The target is large ribosomal subunit protein bL17 from the PVC group.

Target sequence: MQHARKKFRVGRTSSHNRCMLANMLKSLIHNERIETTLPKAKELRRHADKMITLAKKNTLAARRLAVGRLMVRYNTLTSKEARQVKAGDLSAYNVDRRVIGKLFDVLATRFSSRNGGYTRILKLQNRVGDNAQKCIIEFLA

Starting antibody Fv, with its heavy (H:) and light (L:) chains each numbered sequentially: VH: EVQLVESGGGLVQPGGSLRLSCAASGFTDSYQLYHWVRQAPGKGLEWVAYILANYGITYYADSVKGRFTISADTSKNTAYLQMNSLRAEDTAVYYCARILFGDGLTGFAYWGQGTLVTVSS VL: DIQMTQSPSSLSASVGDRVTITCRASQSDYYSVAWYQQKPGKAPKLLIYSTDTLASGVPSRFSGSRSGTDFTLTISSLQPEDFATYYCQQRTVKTSTFGQGTKVEIK

Computed backbone of the complex, before any changes:
Amino acid sequence: MQHARKKFRVGRTSSHNRCMLANMLKSLIHNERIETTLPKAKELRRHADKMITLAKKNTLAARRLAVGRLMVRYNTLTSKEARQVKAGDLSAYNVDRRVIGKLFDVLATRFSSRNGGYTRILKLQNRVGDNAQKCIIEFLA
Amino acid sequence: EVQLVESGGGLVQPGGSLRLSCAASGFTDSYQLYHWVRQAPGKGLEWVAYILANYGITYYADSVKGRFTISADTSKNTAYLQMNSLRAEDTAVYYCARILFGDGLTGFAYWGQGTLVTVSS
Amino acid sequence: DIQMTQSPSSLSASVGDRVTITCRASQSDYYSVAWYQQKPGKAPKLLIYSTDTLASGVPSRFSGSRSGTDFTLTISSLQPEDFATYYCQQRTVKTSTFGQGTKVEIK
């Protein structure tokens, strides 16, 4: 019985786990698919679905919460870079800023008529000697 | 240079059909989200429909639902508004518009010049 | 859908005046508002997005603010080129709603 392991995992809310999840979520949003292990993909699916639902509210409160959960870091822009961004040239944005924009501008609109279940998990073929089931998690079409 | 150019407006009788086009150029984003906004003579702005072209996601204002169909050809960077069962109250200048991607709470940063649709006997 | 009630419908002002236009959202939990300027025969021009962020090329005399469901566009010192019609807009992921407009005329 995995009693002690289950208790340990339930009570284990560490900064490391939050950072890992935030980085995986940002990668999933940025690339729309990532390769990972099946346990991580199942965990990530739950959080990705919640993130899309949050973005669909499209409120200032929802944006602030998403920024916190993704641990978004806003890179400092020079005055020239800020003007370029306002003109539509986003080359000065870091990945974190692009992720939050994509979440709210693209993914929320893309899934506006769907209610939940925004990702799927595709198992990959494992070769002899592989230790963990690899898979792809991706946003639905 | 970013540009949106509408075309296809004209005079049409009630019950008739007309197809508007919006040709986009100079956009660097890949998502091709087009909006149509209309303005009746002497009146305010009314949002009509949008399409997120890469995914075929559409929404319509209640005033046009069932009569208008928005579509796009992503290879031509062009959106279309097929208007059927036209009524006098559909008389307006029709604008194509797109948002500025990046901050997620943007308005319509890019507009075409508009094309006039007149529905009259 | 969210309704946006814009006031006043028109106003007269002189160059140099401080002008305030208000847009009230029908629901308290929304959002960002965009503001547009439109001159006769022209397409609307985006002035303000996300309630208070100036669009590219917009003079600093324009500002936006929010108090509850009331959104305000302010022109701190009206210039001759500012005589136009102004619209507020709120959008969701599905739909968009404009205010009915405010015409700013020369006194």
């Amino acid at each position: 019985m995995q009693h002690a392991r289950k208790k340990f995992r339930v009570g284990r809310t560490s900064s490391h786990n939050r950072c890992m999840l935030a980085n995986m979520l940002k990668s999933l949003i940025h690339n729309e698919r990532i390769e990972t292990t099946l346990p991580k993909a199942k965990e990530l699916r739950r959080h990705a679905d919640k993130m899309i639902t949050l973005a669909k509210k499209n409120t200032l409160a929802a944006r602030r919460l998403a920024v916190g959960r993704l641990m978004v870091r806003y890179n400092t822009l020079t005055s020239k870079e800020a003007r370029q961004v306002k003109a539509g040239d986003l080359s000065a944005y870091n990945v974190d800023r692009r992720v939050i924009g994509k979440l709210f501008d693209v993914l929320a609109t893309r899934f506006s008529s769907r209610n939940g279940g925004y990702t799927r998990i595709l198992k990959l073929q494992n070769r002899v000697g592989d230790n963990a089931q690899k898979c792809i998690i991706e946003f639905l079409a | 240079e970013v540009q949106l150019v509408e075309s296809g407006g004209g005079l049409v009788q009630p019950g008739g059909s007309l197809r508007l086009s919006c040709a986009a150029s100079g956009f660097t984003d890949s998502y091709q989200l087009y909006h149509w906004v209309r303005q009746a003579p002497g009146k305010g702005l009314e949002w009509v429909a949008y399409i997120l072209a890469n995914y075929g996601i559409t929404y319509y204002a209640d005033s046009v639902k069932g009569r208008f169909t928005i579509s796009a050809d992503t290879s031509k960077n062009t959106a279309y508004l097929q208007m059927n069962s036209l009524r006098a109250e559909d008389t307006a200048v029709y604008y194509c518009a797109r948002i500025l991607f990046g901050d997620g709470l943007t308005g319509f940063a890019y507009w075409g010049q508009g094309t006039l649709v007149t529905v009259s006997s | 859908d969210i309704q946006m009630t814009q006031s006043p419908s028109s106003l007269s002002a002189s160059v140099g005046d401080r002008v305030t236009i208000t847009c009230r959202a029908s629901q308290s939990d929304y959002y960002s508002v965009a503001w547009y300027q439109q001159k006769p025969g022209k397409a609307p021009k985006l002035l303000i997005y996300s309630t208070d962020t100036l669009a590219s090329g917009v003079p600093s005399r324009f500002s936006g603010s929010r108090s509850g469901t009331d959104f305000t566009l302010t022109i701190s010192s009206l210039q001759p080129e500012d005589f136009a019609t102004y619209y507020c807009q709120q959008r969701t992921v599905k739909t968009s709603t404009f205010g009915q407009g405010t015409k700013v005329e020369i006194k």

All structures and effects here come from a prediction model, and real binding may differ.

The first variant combined H:Tyr55→Arg in CDR-H2 with L:Thr53→Ser in CDR-L2. The tyrosine lay against target Arg110, while the threonine only grazed target Lys86. The pair was expected to be a much weaker binder than the starting design, and the model could not place it reliably. An arginine beside Arg110 may have been repelled, though the two mutations were not tested separately.

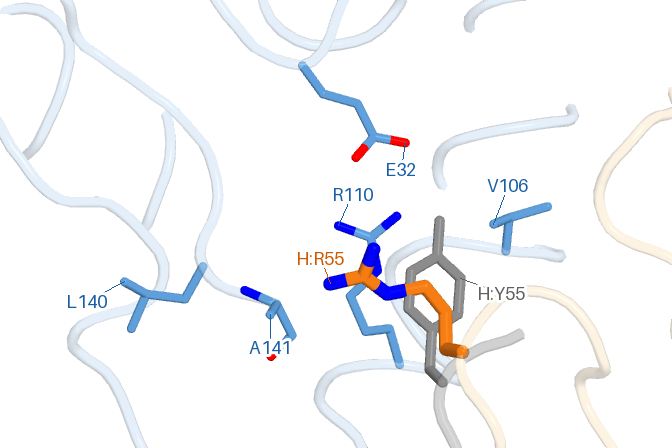
H:Tyr55→Arg near target Glu32 and Arg110, with the old side chain gray, the new one orange and target residues blue. Only one of the repeated predictions is pictured each time, with dashes for its possible hydrogen bonds; the text follows the consensus of the predictions, so the two can differ.

Next came H:Leu52→Arg in CDR-H2 and L:Thr92→Ser in CDR-L3. The leucine rested on target Thr109 and Arg110, and the threonine brushed target Asn58. Again, a far weaker binder than the start was expected. With no dependable pose, one can only suggest that a long, charged side chain fitted poorly where the leucine had nestled.

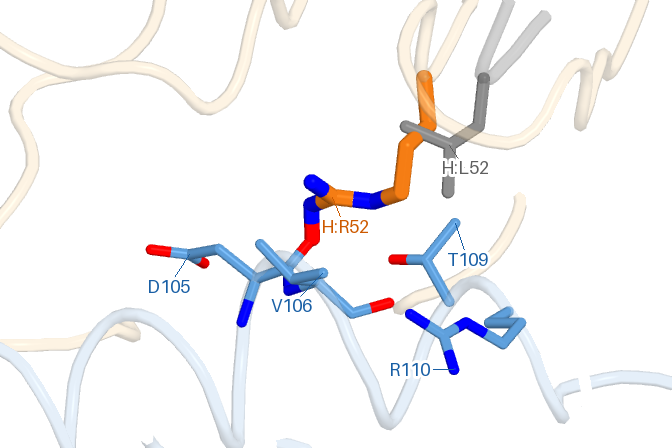
H:Leu52→Arg beside target Val106, Thr109 and Arg110.

H:Ile57→Val shortened another CDR-H2 side chain that leaned on target Arg110. This variant was expected to be a stronger binder and became the best design so far. Valine kept the same contact, so the contacts did not explain the gain. Losing a methyl group may have let the loop settle more comfortably.

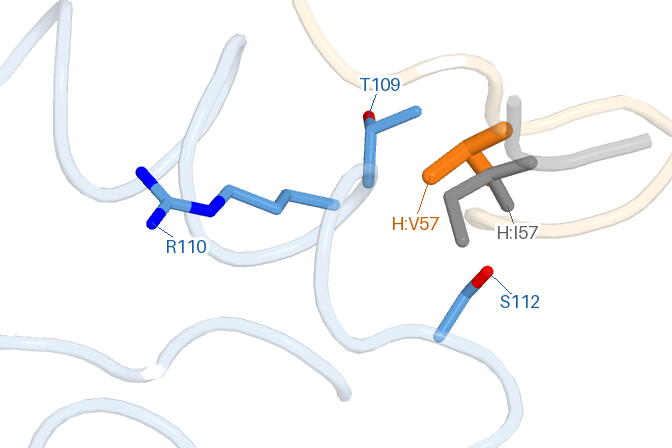
H:Ile57→Val near target Thr109, Arg110 and Ser112.

On that background, H:Gly104→Glu in CDR-H3 was paired with the framework mutation L:Tyr49→Lys. The glycine's backbone hydrogen-bonded to target Asp105, and the tyrosine skimmed target Lys86. The expectation was a much weaker binder, and both mutations were dropped. No convincing complex emerged. Each mutation put a charge near a like one on the target, and glutamate also added bulk where the backbone approached closely.

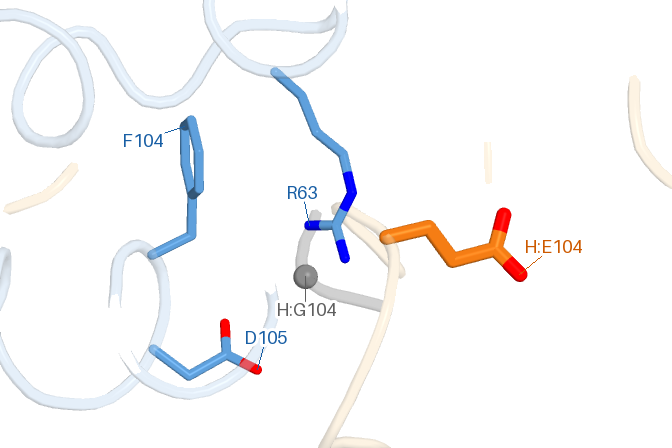
H:Gly104→Glu beside target Arg63, Phe104 and Asp105.

Two tyrosines were then replaced, by H:Tyr31→Phe in CDR-H1 and H:Tyr55→Asn. H:Tyr31 touched target Lys102 and Val106, while H:Tyr55 now hydrogen-bonded to target Glu32 and Arg110 as well as lying on the latter. This variant was expected to be a far weaker binder than the best design so far. Its pose was uncertain. Asparagine was probably too short to stand in for the tyrosine, but the hydroxyl lost from H:Tyr31 could also have mattered.

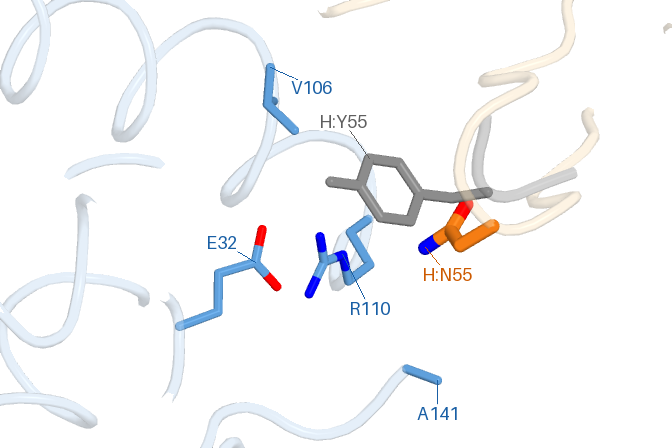
H:Tyr55→Asn near target Glu32, Val106 and Arg110.

H:Asp103→Tyr and H:Thr106→Gly both altered CDR-H3. The aspartate formed a salt bridge with target Arg97, a hydrogen bond with target Tyr93 and, through its backbone, another with target Arg63. The threonine had no lasting contact. Together the mutations gave what was expected to be a much stronger binder, and both were carried forward.

The new tyrosine kept the backbone bond to Arg63 and added one to target Asp105. It also packed against target Val85 and Leu90 and hydrogen-bonded to the Val85 backbone. The glycine just reached Asp105, and H:Tyr31 lost touch with target Lys102. Nonpolar packing may have outweighed an exposed salt bridge, or glycine may have eased the loop into a better shape.

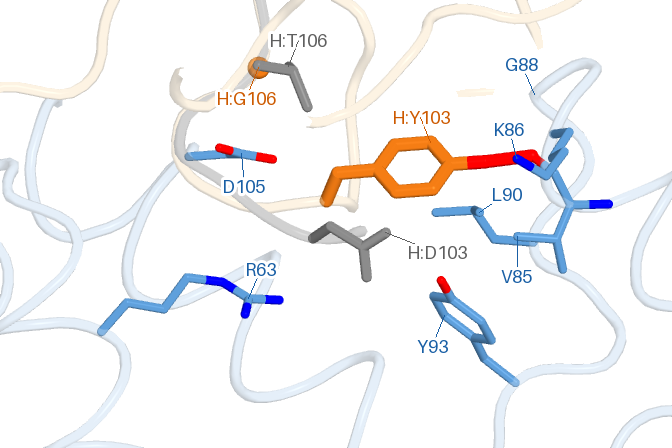
H:Asp103→Tyr and H:Thr106→Gly among target Arg63, Val85, Leu90, Tyr93 and Asp105.

The next variant carried H:Leu52→Ile and, in CDR-L3, L:Val93→Asp. The leucine still sat on target Thr109 and Arg110, and the valine fitted against target Lys56, Asn58, Ala108 and Ser112. A much weaker binder was expected, and neither mutation was kept. The model found no reliable binding mode. Burying an aspartate in the valine's place could be costly, and isoleucine's different branching might also have spoiled the fit.

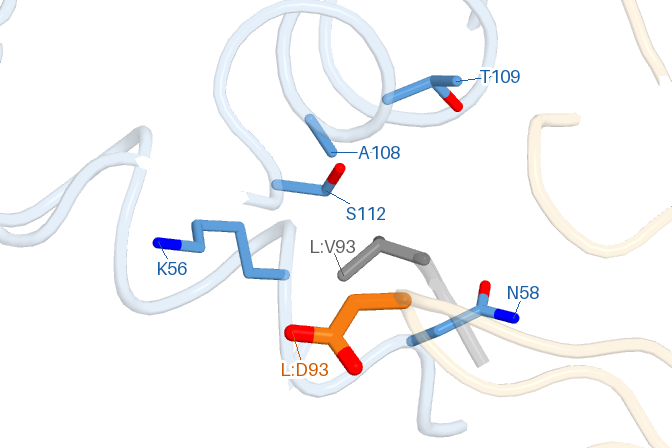
L:Val93→Asp near target Lys56, Asn58, Ala108 and Ser112.

H:Asp29→Glu in CDR-H1 came with H:Leu105→Trp in CDR-H3. The aspartate made no persistent contact. The leucine touched target Asn58, Thr59, Leu60, Arg63 and Phe104, and its backbone bonded to target Asp105. Expected to be a stronger binder, this variant took over as the best design so far.

Tryptophan retained the Asn58, Phe104 and Asp105 contacts and gave up the others, but reached target Lys56 and hydrogen-bonded to the backbone of target Ala55. Elsewhere, L:Ser32 gained a backbone-to-backbone bond with Asn58 and H:Tyr59 packed on target Ser113, while L:Lys94 left target Ser112. The glutamate still had no regular partner, so the indole, with its broad face and NH donor, was the likelier contributor, although it was not tested alone.

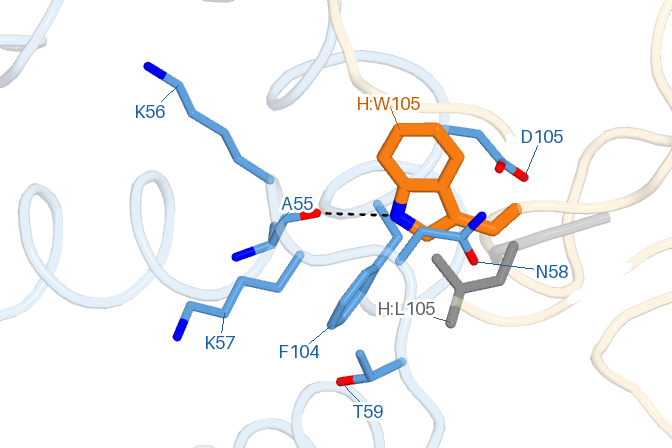
H:Leu105→Trp among target Ala55, Lys56, Asn58 and Phe104.

H:Tyr55→Leu then changed only the tyrosine that hydrogen-bonded to target Glu32 and covered target Arg110. The result was expected to be a far weaker binder and was set aside. Leucine still touched Arg110 but could not bond to Glu32. Its neighbors shifted too: H:Leu52 lost Arg110, H:Tyr50 lost its bond to target Ser112, and H:Tyr59 moved its packing from target Ser113 to Ser112, with a new hydrogen bond there. Consistent with the arginine and asparagine variants, this site seemed to need tyrosine's combination of ring and hydroxyl.

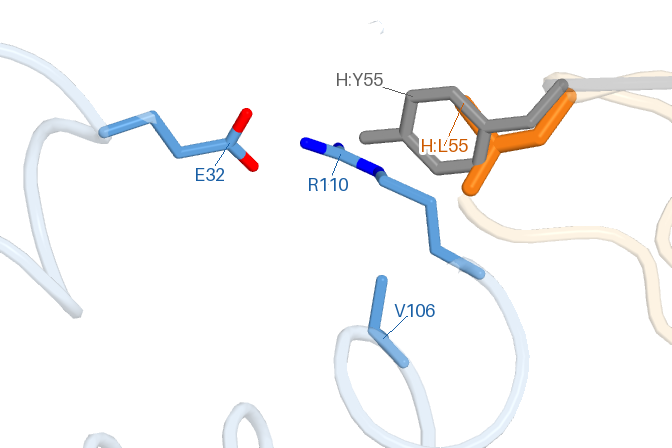
H:Tyr55→Leu beside target Glu32, Val106 and Arg110.

H:Tyr50→Lys replaced a CDR-H2 ring that rested on target Thr109 and hydrogen-bonded to target Ser112. This one was expected to be a weaker binder than the best design so far. Lysine hardly reached Thr109 and missed Ser112, and H:Trp105 lost target Ala55 and Lys56. New contacts, including H:Leu52 on target Val106 and H:Phe101 on target Leu90, apparently did not compensate. A flexible, charged chain probably gave less support than the rigid ring.

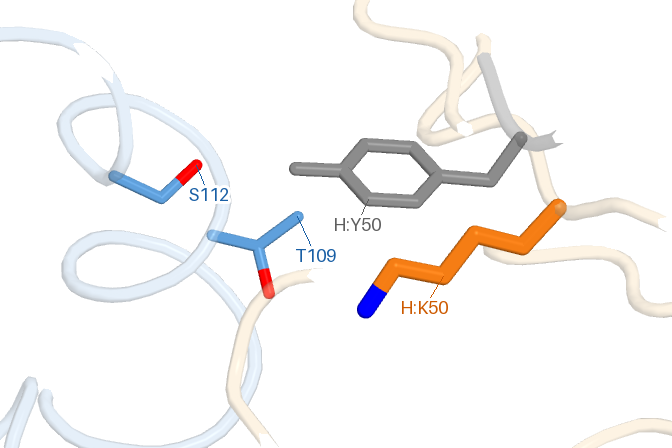
H:Tyr50→Lys near target Thr109 and Ser112.

Another variant joined H:Phe101→Leu in CDR-H3 to L:Thr95→Ser in CDR-L3. The phenylalanine spanned target Asp105 and Val106, whereas the threonine had no stable target contact. The model pointed to a much weaker binder, so neither was retained. Leucine reached Asp105 but not Val106, serine made no steady contact, and H:Trp105 slipped off target Lys56. Reduced coverage of the target helix was a plausible cause, though an indirect effect of the serine remained possible.

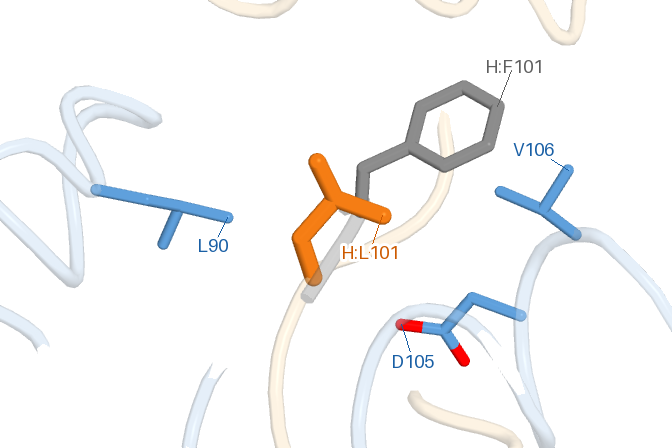
H:Phe101→Leu near target Leu90, Asp105 and Val106.

H:Leu52→Met was tried alongside L:Tyr30→Phe in CDR-L1. The leucine packed against target Thr109 and Arg110, and the tyrosine lightly touched target Thr59. This combination was expected to be a far weaker binder and was discarded. Methionine kept both contacts and added target Val106, while phenylalanine grazed target Asn58. However, H:Trp105 lost target Ala55 and Lys56, suggesting that an extra local contact could come with a poorer fit elsewhere.

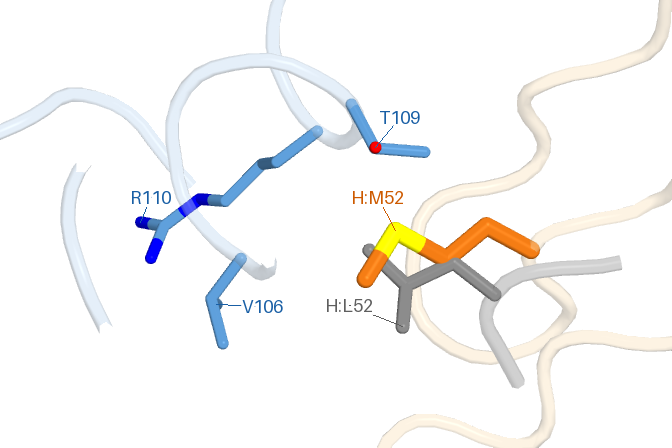
H:Leu52→Met against target Val106, Thr109 and Arg110.

H:Leu52→His changed that same leucine on target Thr109 and Arg110, with no accompanying mutation. Here too the expectation was a much weaker binder. No trustworthy pose was obtained. Arginine, isoleucine, methionine and histidine had all fared badly, suggesting a need for leucine's particular nonpolar shape, although only histidine was tested alone.

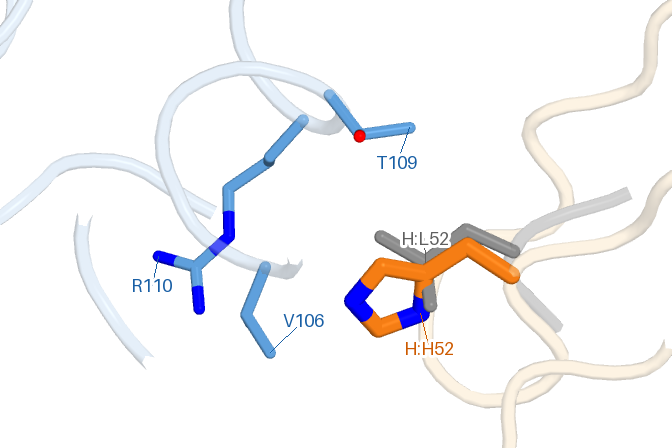
H:Leu52→His near target Val106, Thr109 and Arg110.

H:Trp105→Arg was combined with L:Tyr31→Gln in CDR-L1. The tryptophan bonded to target Ala55 and Asp105 and packed against target Lys56, Asn58 and Phe104, while the tyrosine lay on target Thr59. The variant was expected to be a weaker binder and was not adopted. Arginine kept only Asn58 and brought its charge close to target Arg63. Glutamine still touched Thr59, and L:Lys94 regained target Ser112, but L:Ser32 lost its bond to Asn58. Lost packing and charge repulsion were plausible causes.

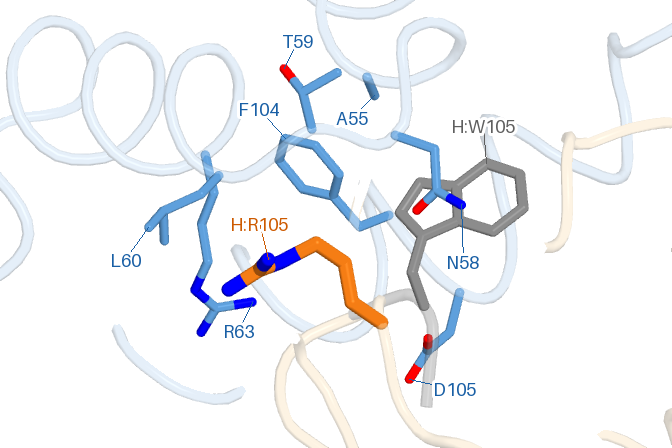
H:Trp105→Arg among target Ala55, Asn58, Arg63 and Phe104.

H:Tyr103→Phe removed the hydroxyl from a residue that, in the best design so far, lay against target Arg63 and bonded to it through the backbone. This variant was expected to be about as strong a binder, so tyrosine stayed. Phenylalanine made backbone bonds to target Arg63 and Asp105 and packed on target Val85 and Leu90, and L:Ser32 gained a backbone bond to target Asn58. The hydroxyl therefore appeared dispensable.

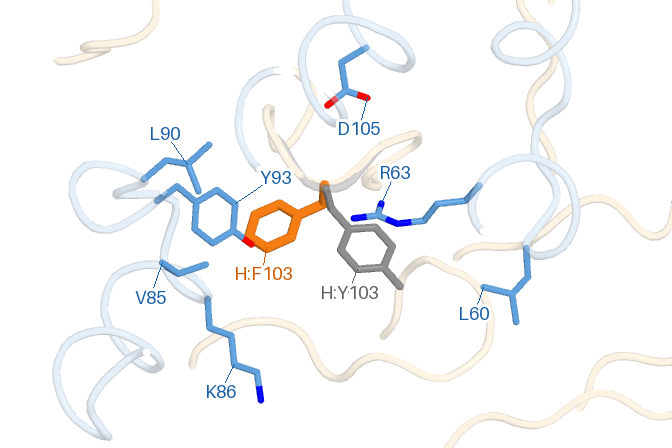
H:Tyr103→Phe near target Arg63, Val85, Leu90 and Asp105.

The best design overall carried H:Asp29→Glu, H:Ile57→Val, H:Asp103→Tyr, H:Thr106→Gly and H:Leu105→Trp. It had a confidently modelled interface and was expected to be a much stronger binder than the start.

Final sequence: VH: EVQLVESGGGLVQPGGSLRLSCAASGFTESYQLYHWVRQAPGKGLEWVAYILANYGVTYYADSVKGRFTISADTSKNTAYLQMNSLRAEDTAVYYCARILFGYGWGGFAYWGQGTLVTVSS VL: DIQMTQSPSSLSASVGDRVTITCRASQSDYYSVAWYQQKPGKAPKLLIYSTDTLASGVPSRFSGSRSGTDFTLTISSLQPEDFATYYCQQRTVKTSTFGQGTKVEIK

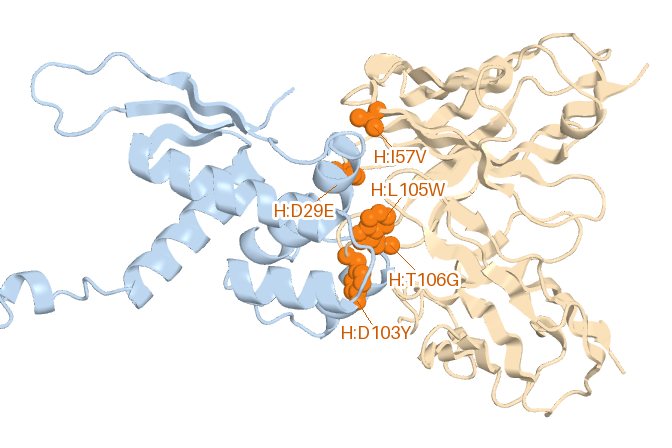
The whole final complex, with the target pale blue, the binder pale orange and side chains that differ from the start as orange spheres.

Against this target, the predictions favored a CDR-H3 that hydrogen-bonded through its backbone to target Arg63 and Asp105, with glycines at H:102 and H:104. They favored phenylalanine at H:101 over target Val106, either tyrosine or phenylalanine at H:103, and tryptophan at H:105 between target Ala55, Asn58 and Phe104. Tyrosine at H:103 arrived with glycine at H:106, so those are best kept together.

Around target Thr109 and Arg110, the preferred set was leucine at H:52, valine at H:57, and tyrosines at H:50 and H:55 to reach target Ser112 and Glu32. Valine at L:93 supplied nonpolar packing near target Lys56 and Ala108. The predictions argued against shrinking the key aromatic side chains, replacing H:Leu52 even conservatively, or putting charges into packed sites, especially positive ones beside target Arg63 or Arg110.